# Minibinder design against a DUF1018 domain-containing protein

Target sequence: MTSSIAAIHVAKKQLGLDEDTYRAKLKNITGKPSAKDMTEAERQKVLKVFRGEGFAPAPAAAGRRKPLAGRYAKKLQALWIAGWNLGVVENREDTALIAFVTRQTGLDHVRFLHHADDAKSAIEGLKRWLSREAGVGFGNTNGYDWLASDGAKIAWAQWKILHPGCSLMVRQGFDAEIISLAGEQVSWIGDLKASHWQMVMNALGQRIRDRGDQVRG

Starting binder: NDELLDDEEFDEAVREFNRLADEHVDDERFDPYVDAYLEAVRLVEEAETQDEHEDAISRFRAAL

Predicted structure:
């Protein structure tokens, strides 16, 4: 969360105020030409005026953090379920996730669920493993904006498993099928939200697992 | 939930940004820090991967 002093300077920049206009506005609102001499109540009055003039405060999500343990646990769980949907994870339960990460890192689960550096190491390790085992291209879009989200990256990796001859230039019906699976009336896969990609990943995951069952009999 | 892109490192960077604002109240030398902050907020808001999110935060921290 930015302080009131920091927020006033951000608002000055966002509103494009030159120094003279800025000082005049401060004086009009509070009788003072500098934020340095203002009380917190006066600074909040300035910010209220600036918001009414078009200042867009920092997104609440960027300044309002969830507890560390919840954030990292959910990220690890999401990657594990992605592995299940890619066909490289056989047991989707959290206990199997914990056992796998413990073996891969040598860290106790308390460390990688509650300590930021250890959690980051576990996440990156799991991403590298999925990249190696399932061909997921984390980290870049290869010039395709729709491929920016993790859900899109996983779905594309699933499609390559199901259609080994496809490429980003010749996607073999990917775009139309993804839109159909998402159940939304959109014209472009880049407009899909995270929830739509989750539905797609689950549907494609079932197809991958069904092929595996047929092969094993 | 929607927290997969946040971390404690951004909060630490924002606390340092606030300290610099207190040091440079109404001083034009603070402008580059404001630019770095606005870029970081934009990149964090636009980030769709953990890698993009972490890179945005690393760049912000480096600018302080």
């Amino acid at each position: 969360m930015t302080s009131s002093i920091a927020a006033i300077h951000v608002a000055k920049k966002q509103l494009g105020l030159d120094e003279d206009t800025y000082r005049a506005k401060l004086k009009n609102i509070t009788g003072k030409p500098s934020a340095k001499d203002m009380t917190e109540a006066e600074r909040q009055k300035v910010l209220k005026v600036f918001r009414g003039e078009g200042f867009a405060p920092a997104p609440a999500a960027a300044g309002r953090r969830k507890p560390l343990a919840g954030r990292y646990a959910k990220k690890l769980q999401a990657l594990w379920i992605a592995g299940w949907n890619l066909g490289v994870v056989e047991n989707r339960e959290d206990t199997a996730l914990i056992a796998f990460v413990t073996r891969q890192t040598g860290l106790d689960h308390v460390r990688f669920l509650h300590h930021a550096d250890d959690a980051k190491s576990a996440i990156e390790g799991l991403k590298r493993w999925l990249s190696r085992e399932a061909g997921v291209g984390f980290g870049n879009t290869n010039g395709y904006d729709w491929l920016a989200s993790d859900g899109a990256k996983i779905a594309w990796a699933q499609w390559k498993i199901l259609h080994p001859g496809c490429s980003l230039m010749v996607r073999q019906g990917f775009d139309a099928e993804i839109i159909s699976l998402a159940g939304e009336q959109v014209s472009w896969i880049g407009d899909l939200k995270a929830s739509h990609w989750q539905m797609v990943m689950n549907a494609l995951g079932q197809r991958i697992r069904d092929r595996g069952d047929q092969v094993r009999g | 939930n929607d927290e997969l892109l946040d971390d404690e490192e951004f909060d630490e960077a924002v606390r340092e940004f606030n300290r610099l604002a207190d040091e440079h109240v109404d001083d034009e030398r603070f402008d580059p820090y404001v630019d770095a902050y606005l870029e970081a907020v934009r990149l964090v808001e636009e980030a769709e991967t953990q890698d993009e999110h972490e890179d945005a935060i690393s760049r912000f921290r480096a600018a302080l």

All structures and binding effects described here were computed, and none was measured.

## 1. D6S, V14R, E48V

Binder Val14 packed against target Met1 and Thr2, Asp6 grazed target arginines, and Glu48 had no steady partner. The complex was predicted to be less tight than with the starting binder, which remained the working design. Arg14 added a hydrogen bond to the target's Ala62 backbone, but the pose moved and binder Asp26 lost contacts, perhaps outweighing that gain.

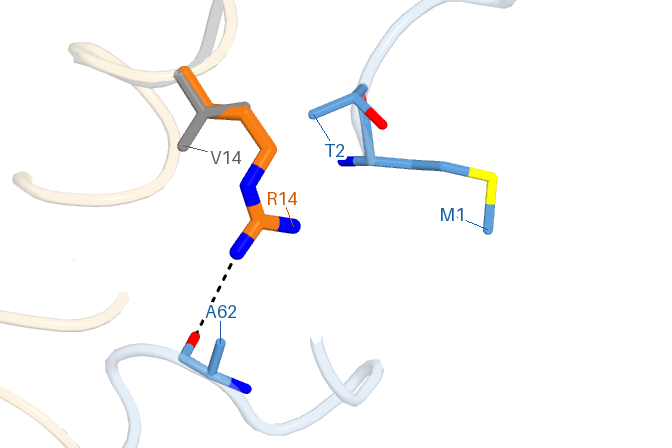
V14R near target Met1, Thr2 and Ala62, with the old side chain gray, the new one orange and target residues blue. Throughout, dashed lines are the polar contacts of just the one model drawn; a bond that most other predictions lack is treated as absent in the text.

## 2. D7L, N18T, D26N

Binder Asp26 formed a salt bridge with target Arg23, Asn18 hydrogen-bonded to the target's Met1 and Ser3 backbone, and Asp7 brushed target Arg65. Predicted affinity stood far below the working design's. No reliable pose emerged. Neutral Asn26 cannot form a salt bridge and the shorter Thr18 may not reach the backbone, so either could have contributed.

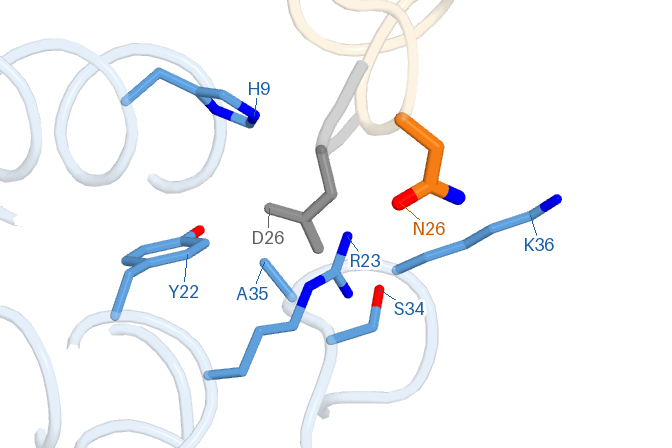
D26N overlaid on the earlier pose, near target His9, Arg23 and Ser34.

## 3. F10L, E45K, T49Q

Binder Phe10 lightly touched target Ala62 and Arg65, Glu45 rested on target Pro59, and Thr49 had no stable contact. This variant was predicted to bind far more weakly than the working design. Its placement was uncertain, and those sparse contacts did not explain the drop.

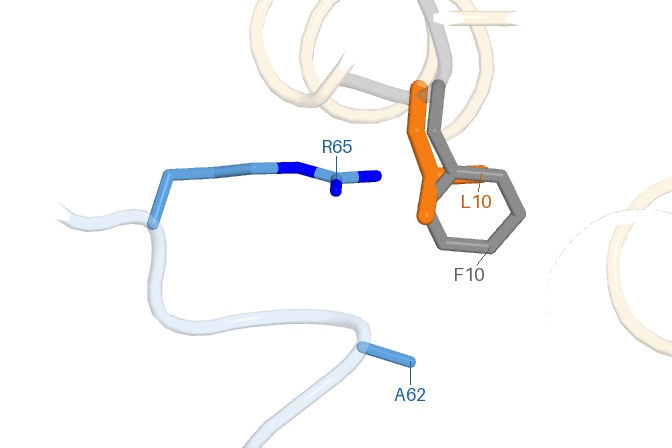
F10L overlaid on the earlier pose, near target Ala62 and Arg65.

## 4. E3D, E45K, E54M

Binder Glu3 grazed target Arg71, Glu45 lay against target Pro59, and Glu54 had no lasting partner. The swaps neither clearly helped nor hurt predicted binding, and were not kept. The pose shifted, with none of the new residues steadily engaged. Lys45 thus seemed tolerable, making it a less likely sole cause of variant 3's result.

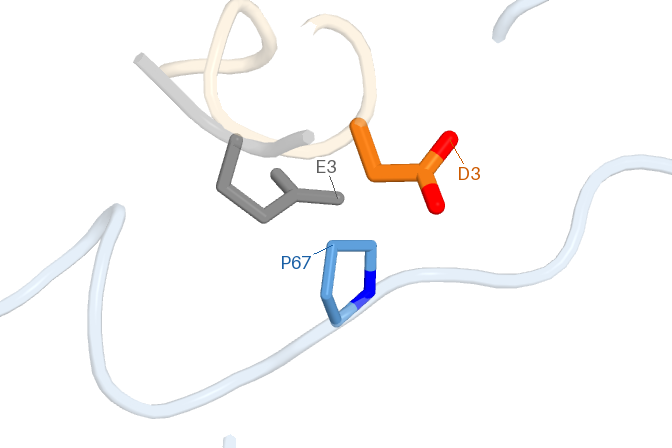
E3D with target Pro67, the old binder overlaid on the new pose.

## 5. E16R, D22E, V25G

Binder Val25, in the loop after helix 1, packed against target Ile5, Ala35 and Lys36. Asp22 skimmed target Ile5, and Glu16 made no steady contact. This variant bound more tightly in the prediction and became the working design.

Gly25 hydrogen-bonded through its backbone to target His9, while binder Asp26 lost its own backbone bond there. Binder Asp31 gained a salt bridge to target Lys13. Glycine's flexibility may have let the loop settle differently, although no swap was tested alone.

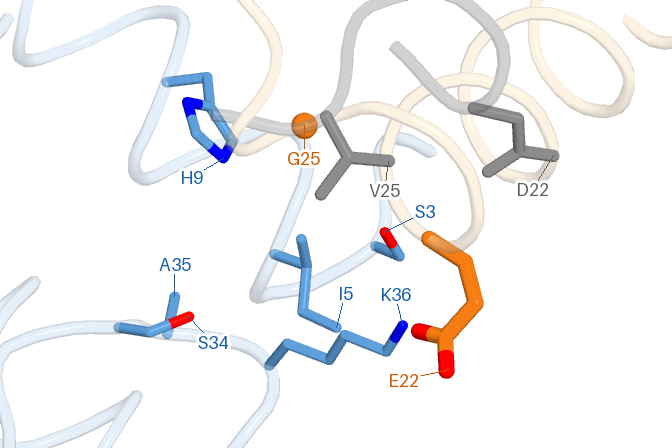
V25G and D22E near target Ile5, His9 and Lys36.

## 6. V14A, E22Q, E54V

Binder Val14 covered target Met1 and Thr2, Glu22 grazed target Ile5 and Lys36, and Glu54 had no regular partner. According to the prediction, the variant bound far worse than the working design. Gln22 kept the light contacts, but Ala14 only brushed target Met1, suggesting that alanine was too small to pack there.

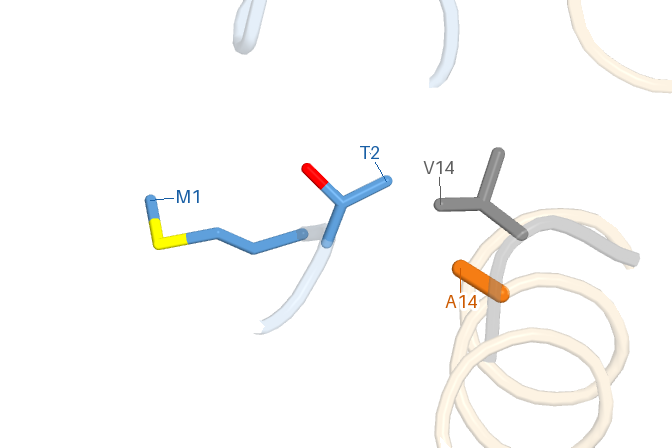
V14A beside target Met1 and Thr2.

## 7. D6S, F10Y, E48D

Binder Asp6 lay against target Arg65, while Phe10 and Glu48 lacked steady contacts. The modelled complex was about as tight as the working design's, and the swaps were dropped. Ser6 disengaged, while Tyr10 settled against target Ala62 and Gly63. The changes may have offset each other or simply mattered little.

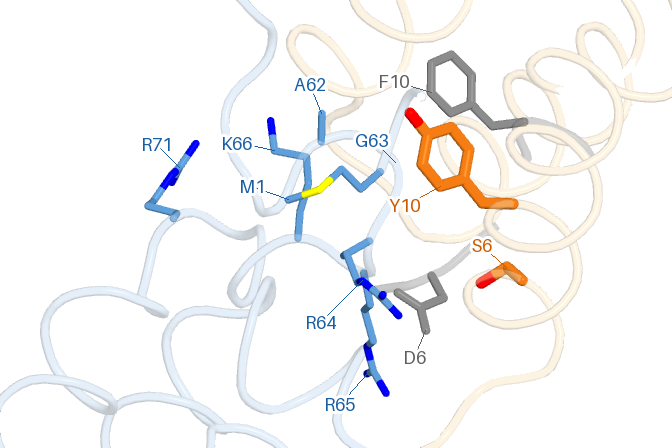
F10Y and D6S near target Ala62, Gly63 and Arg65.

## 8. L5P, D6N, A47K

Of these binder residues, only Asp6 steadily touched the target, at Arg65. Predicted affinity fell far below the working design's. The pose moved, and Asn6 just reached target Arg71 and Tyr72. Since variant 7 had tolerated losing Asp6, proline disturbing helix 1 was a plausible explanation.

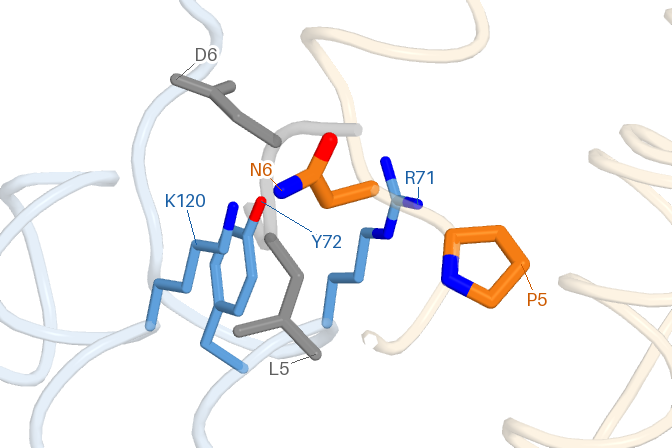
D6N and L5P near target Arg71 and Tyr72, the old binder overlaid on the new pose.

## 9. E3Y, F17D, F30R

Binder Phe17 packed against target Thr2, Ala6 and Val10, and Phe30 against target His9. Glu3 had no stable contact. This binder was computed to bind far more weakly than the working design, with no dependable pose. Replacing both aromatic rings with charges probably disrupted the hydrophobic interface, and possibly the binder's fold.

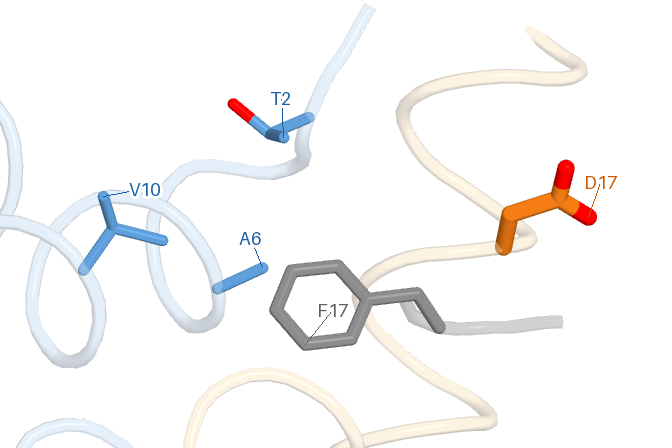
F17D overlaid on the earlier pose, near target Thr2, Ala6 and Val10.

## 10. D6T, V14R, E45D

Binder Asp6 contacted target Arg65, Val14 sat against target Met1 and Thr2, and Glu45 grazed target Pro59. The swaps badly hurt predicted binding. Arg14 packed only against Met1, and binder Phe17 and Tyr37 stopped packing against Thr2, though Tyr37 now hydrogen-bonded to it. Alongside variants 1 and 6, this suggested that position 14 suited a compact, branched hydrophobe.

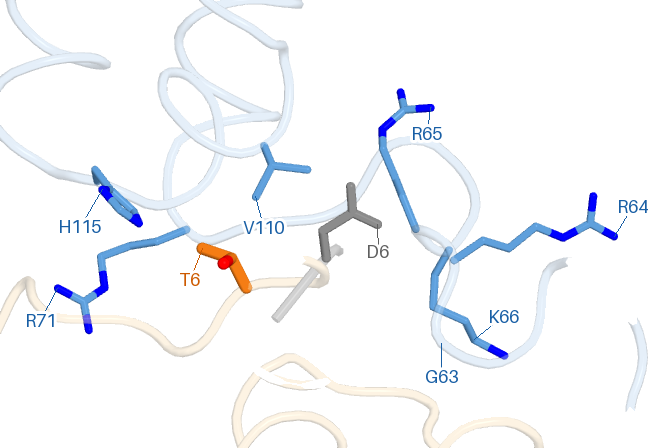
D6T near target Arg64, Arg65 and Lys66.

## 11. D6Q, Y37S, D51E

Binder Tyr37 packed against target Thr2 and Val10, Asp6 met target Arg65, and Asp51 had no steady partner. The prediction had this variant binding far more loosely than the working design. Ser37 made only glancing contacts, and binder Val14 lost target Thr2. A new salt bridge from binder Asp7 to target Lys66 apparently could not make up for the missing ring.

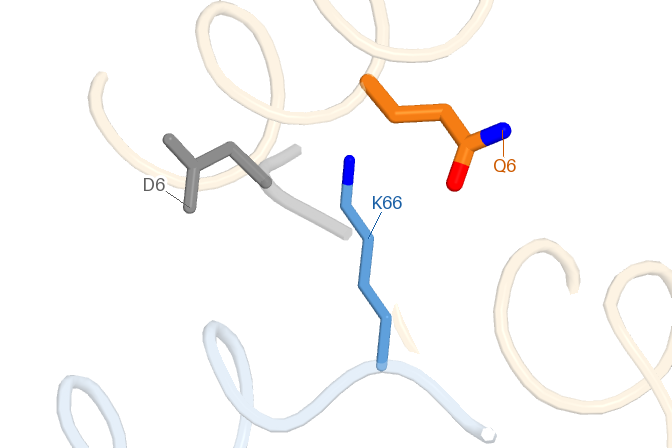
D6Q near target Lys66, the old binder overlaid on the new pose.

## 12. L5S, L38I, E54R

Binder Leu38, in helix 2, packed against target Val10, Lys13 and Gln14, while Leu5 and Glu54 made no lasting contact. According to the prediction, this variant bound better, and it became the working design.

Ile38 kept target Val10 and Lys13. In a shifted pose, Arg54 grazed target Asp108, binder Asp7 hydrogen-bonded to target His109, and binder Asp6 packed against Asp108 despite their like charges. Engaging this additional patch may explain the gain, but no single swap could be credited.

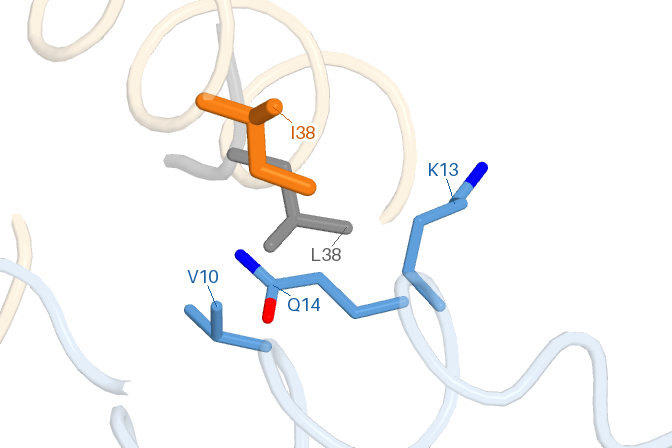
L38I beside target Val10, Lys13 and Gln14.

## 13. E3R, F17L, E48R

Binder Phe17 spanned target Thr2, Ala6 and Val10, the Glu48 backbone bonded to target His114, and Glu3 had no stable partner. The predicted complex was less tight than the working design's. Arg48 formed a salt bridge with target Asp118, but Leu17 only skimmed Thr2 and Ala6, and binder Asp7 lost target His109. Leucine probably filled the aromatic site poorly.

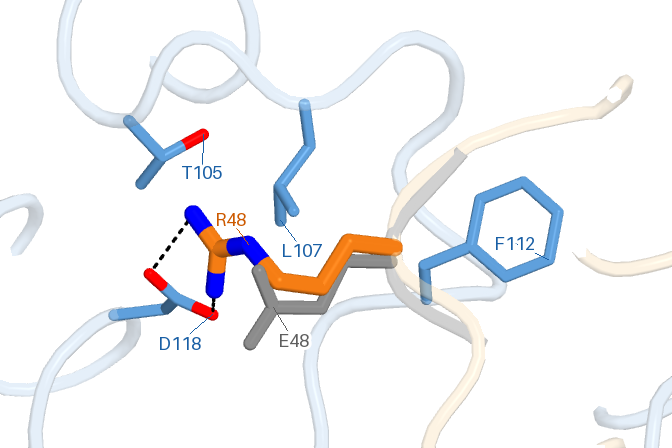
E48R near target Leu107 and Asp118, the old binder overlaid on the new pose.

## 14. D2R, D11Q, V34W

Binder Val34 nestled against target His9, Val10 and Lys13, Asp11 formed a salt bridge with target Arg64, and Asp2 made no steady contact. Computed affinity stood far below the working design's. No credible pose was found. Tryptophan may have overfilled the valine's site, and Gln11 lacked the charge for the salt bridge.

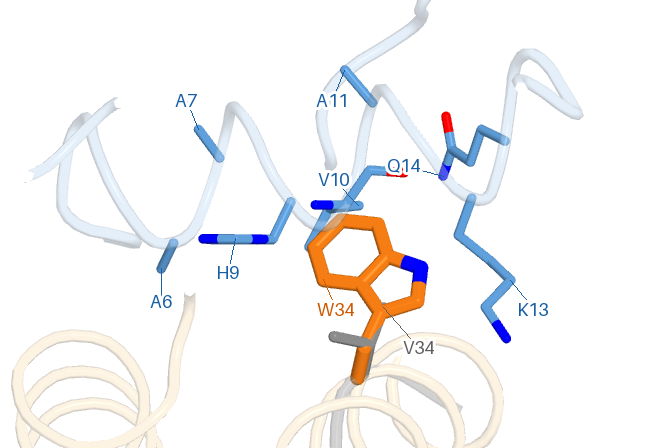
V34W overlaid on the earlier pose, near target His9, Val10 and Lys13.

## 15. V41R, T49D, Q50A

Binder Gln50, in helix 3, hydrogen-bonded to the target's Gly106 and Asp108 backbone. Val41 lay against target Ala58, and Thr49 brushed target Phe112. This variant was expected to bind more weakly than the working design. Arg41 kept its contact, but Asp49 and Ala50 disengaged, and binder Asp6 and Asp7 lost target Asp108 and His109. Glutamine's amide may have anchored that patch.

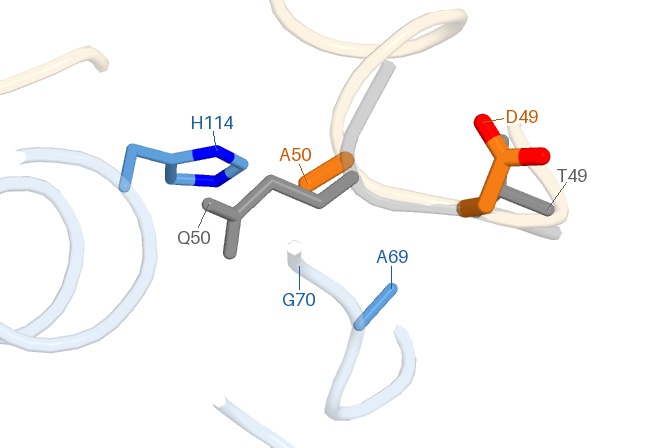
Q50A and T49D near target Ala69, Gly70 and His114, the old binder overlaid on the new pose.

## 16. N18E, E22D, H53F

Binder Asn18 bonded to the target's Met1 and Ser3 backbone, Glu22 grazed target Ile5, and His53 packed against target Phe112. These swaps greatly hurt predicted binding. Phe53 broadened its packing and Asp22 bonded to target Ser3, but Glu18 bonded to the Thr2 and Ser3 backbone instead. Binder Val14, Phe17 and Tyr37 all lost Thr2, suggesting an unfavorable rearrangement of the target's N-terminus.

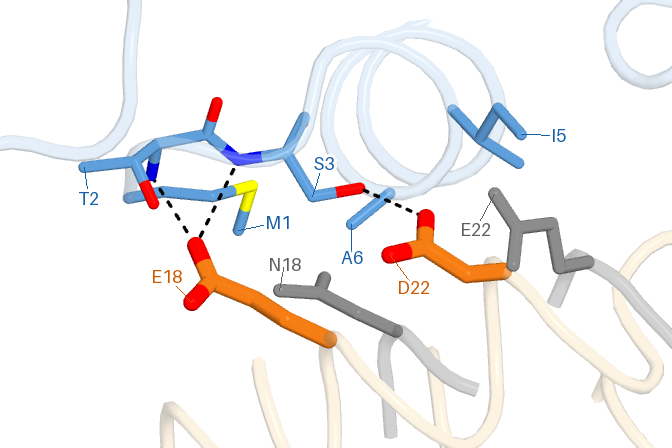
N18E and E22D near target Met1, Thr2 and Ser3.

## The final design

Variant 12 was best overall, carrying L5S, E16R, D22E, V25G, L38I and E54R. It had a confidently modelled interface and far better predicted binding than the starting binder.

Final sequence: NDELSDDEEFDEAVRRFNRLAEEHGDDERFDPYVDAYIEAVRLVEEAETQDEHRDAISRFRAAL

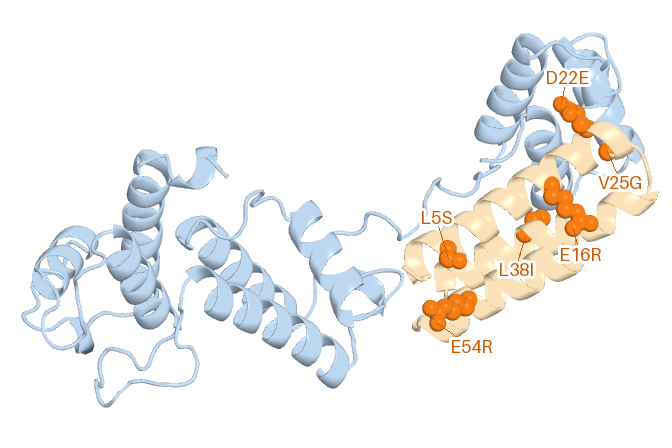
The final complex, with the target pale blue, the binder pale orange and side chains changed from the start as orange spheres.

## What the predictions favor

Because swaps came in groups, these preferences are inferences. The predictions favor hydrophobic packing against the target's N-terminus and first helix, especially Thr2, Ala6, His9 and Val10. On the binder, that means compact Val14 and Val34, aromatic Phe17, Phe30 and Tyr37, and a branched hydrophobe such as Ile38.

Around this core, they favor binder amides that reach target backbone: Asn18 at Met1 and Ser3, and Gln50 at Gly106 and Asp108. Acidic binder residues suit the target's basic ones, pairing Asp26 with Arg23, Asp31 and Asp35 with Lys13, and Asp7 and Asp11 with Arg64. Glycine appears to suit binder loop position 25.

They disfavor shrinking or charging the core residues, a bulky side chain at binder position 34, and proline in helix 1. New peripheral contacts did not rescue variants that gave up packing against target Thr2.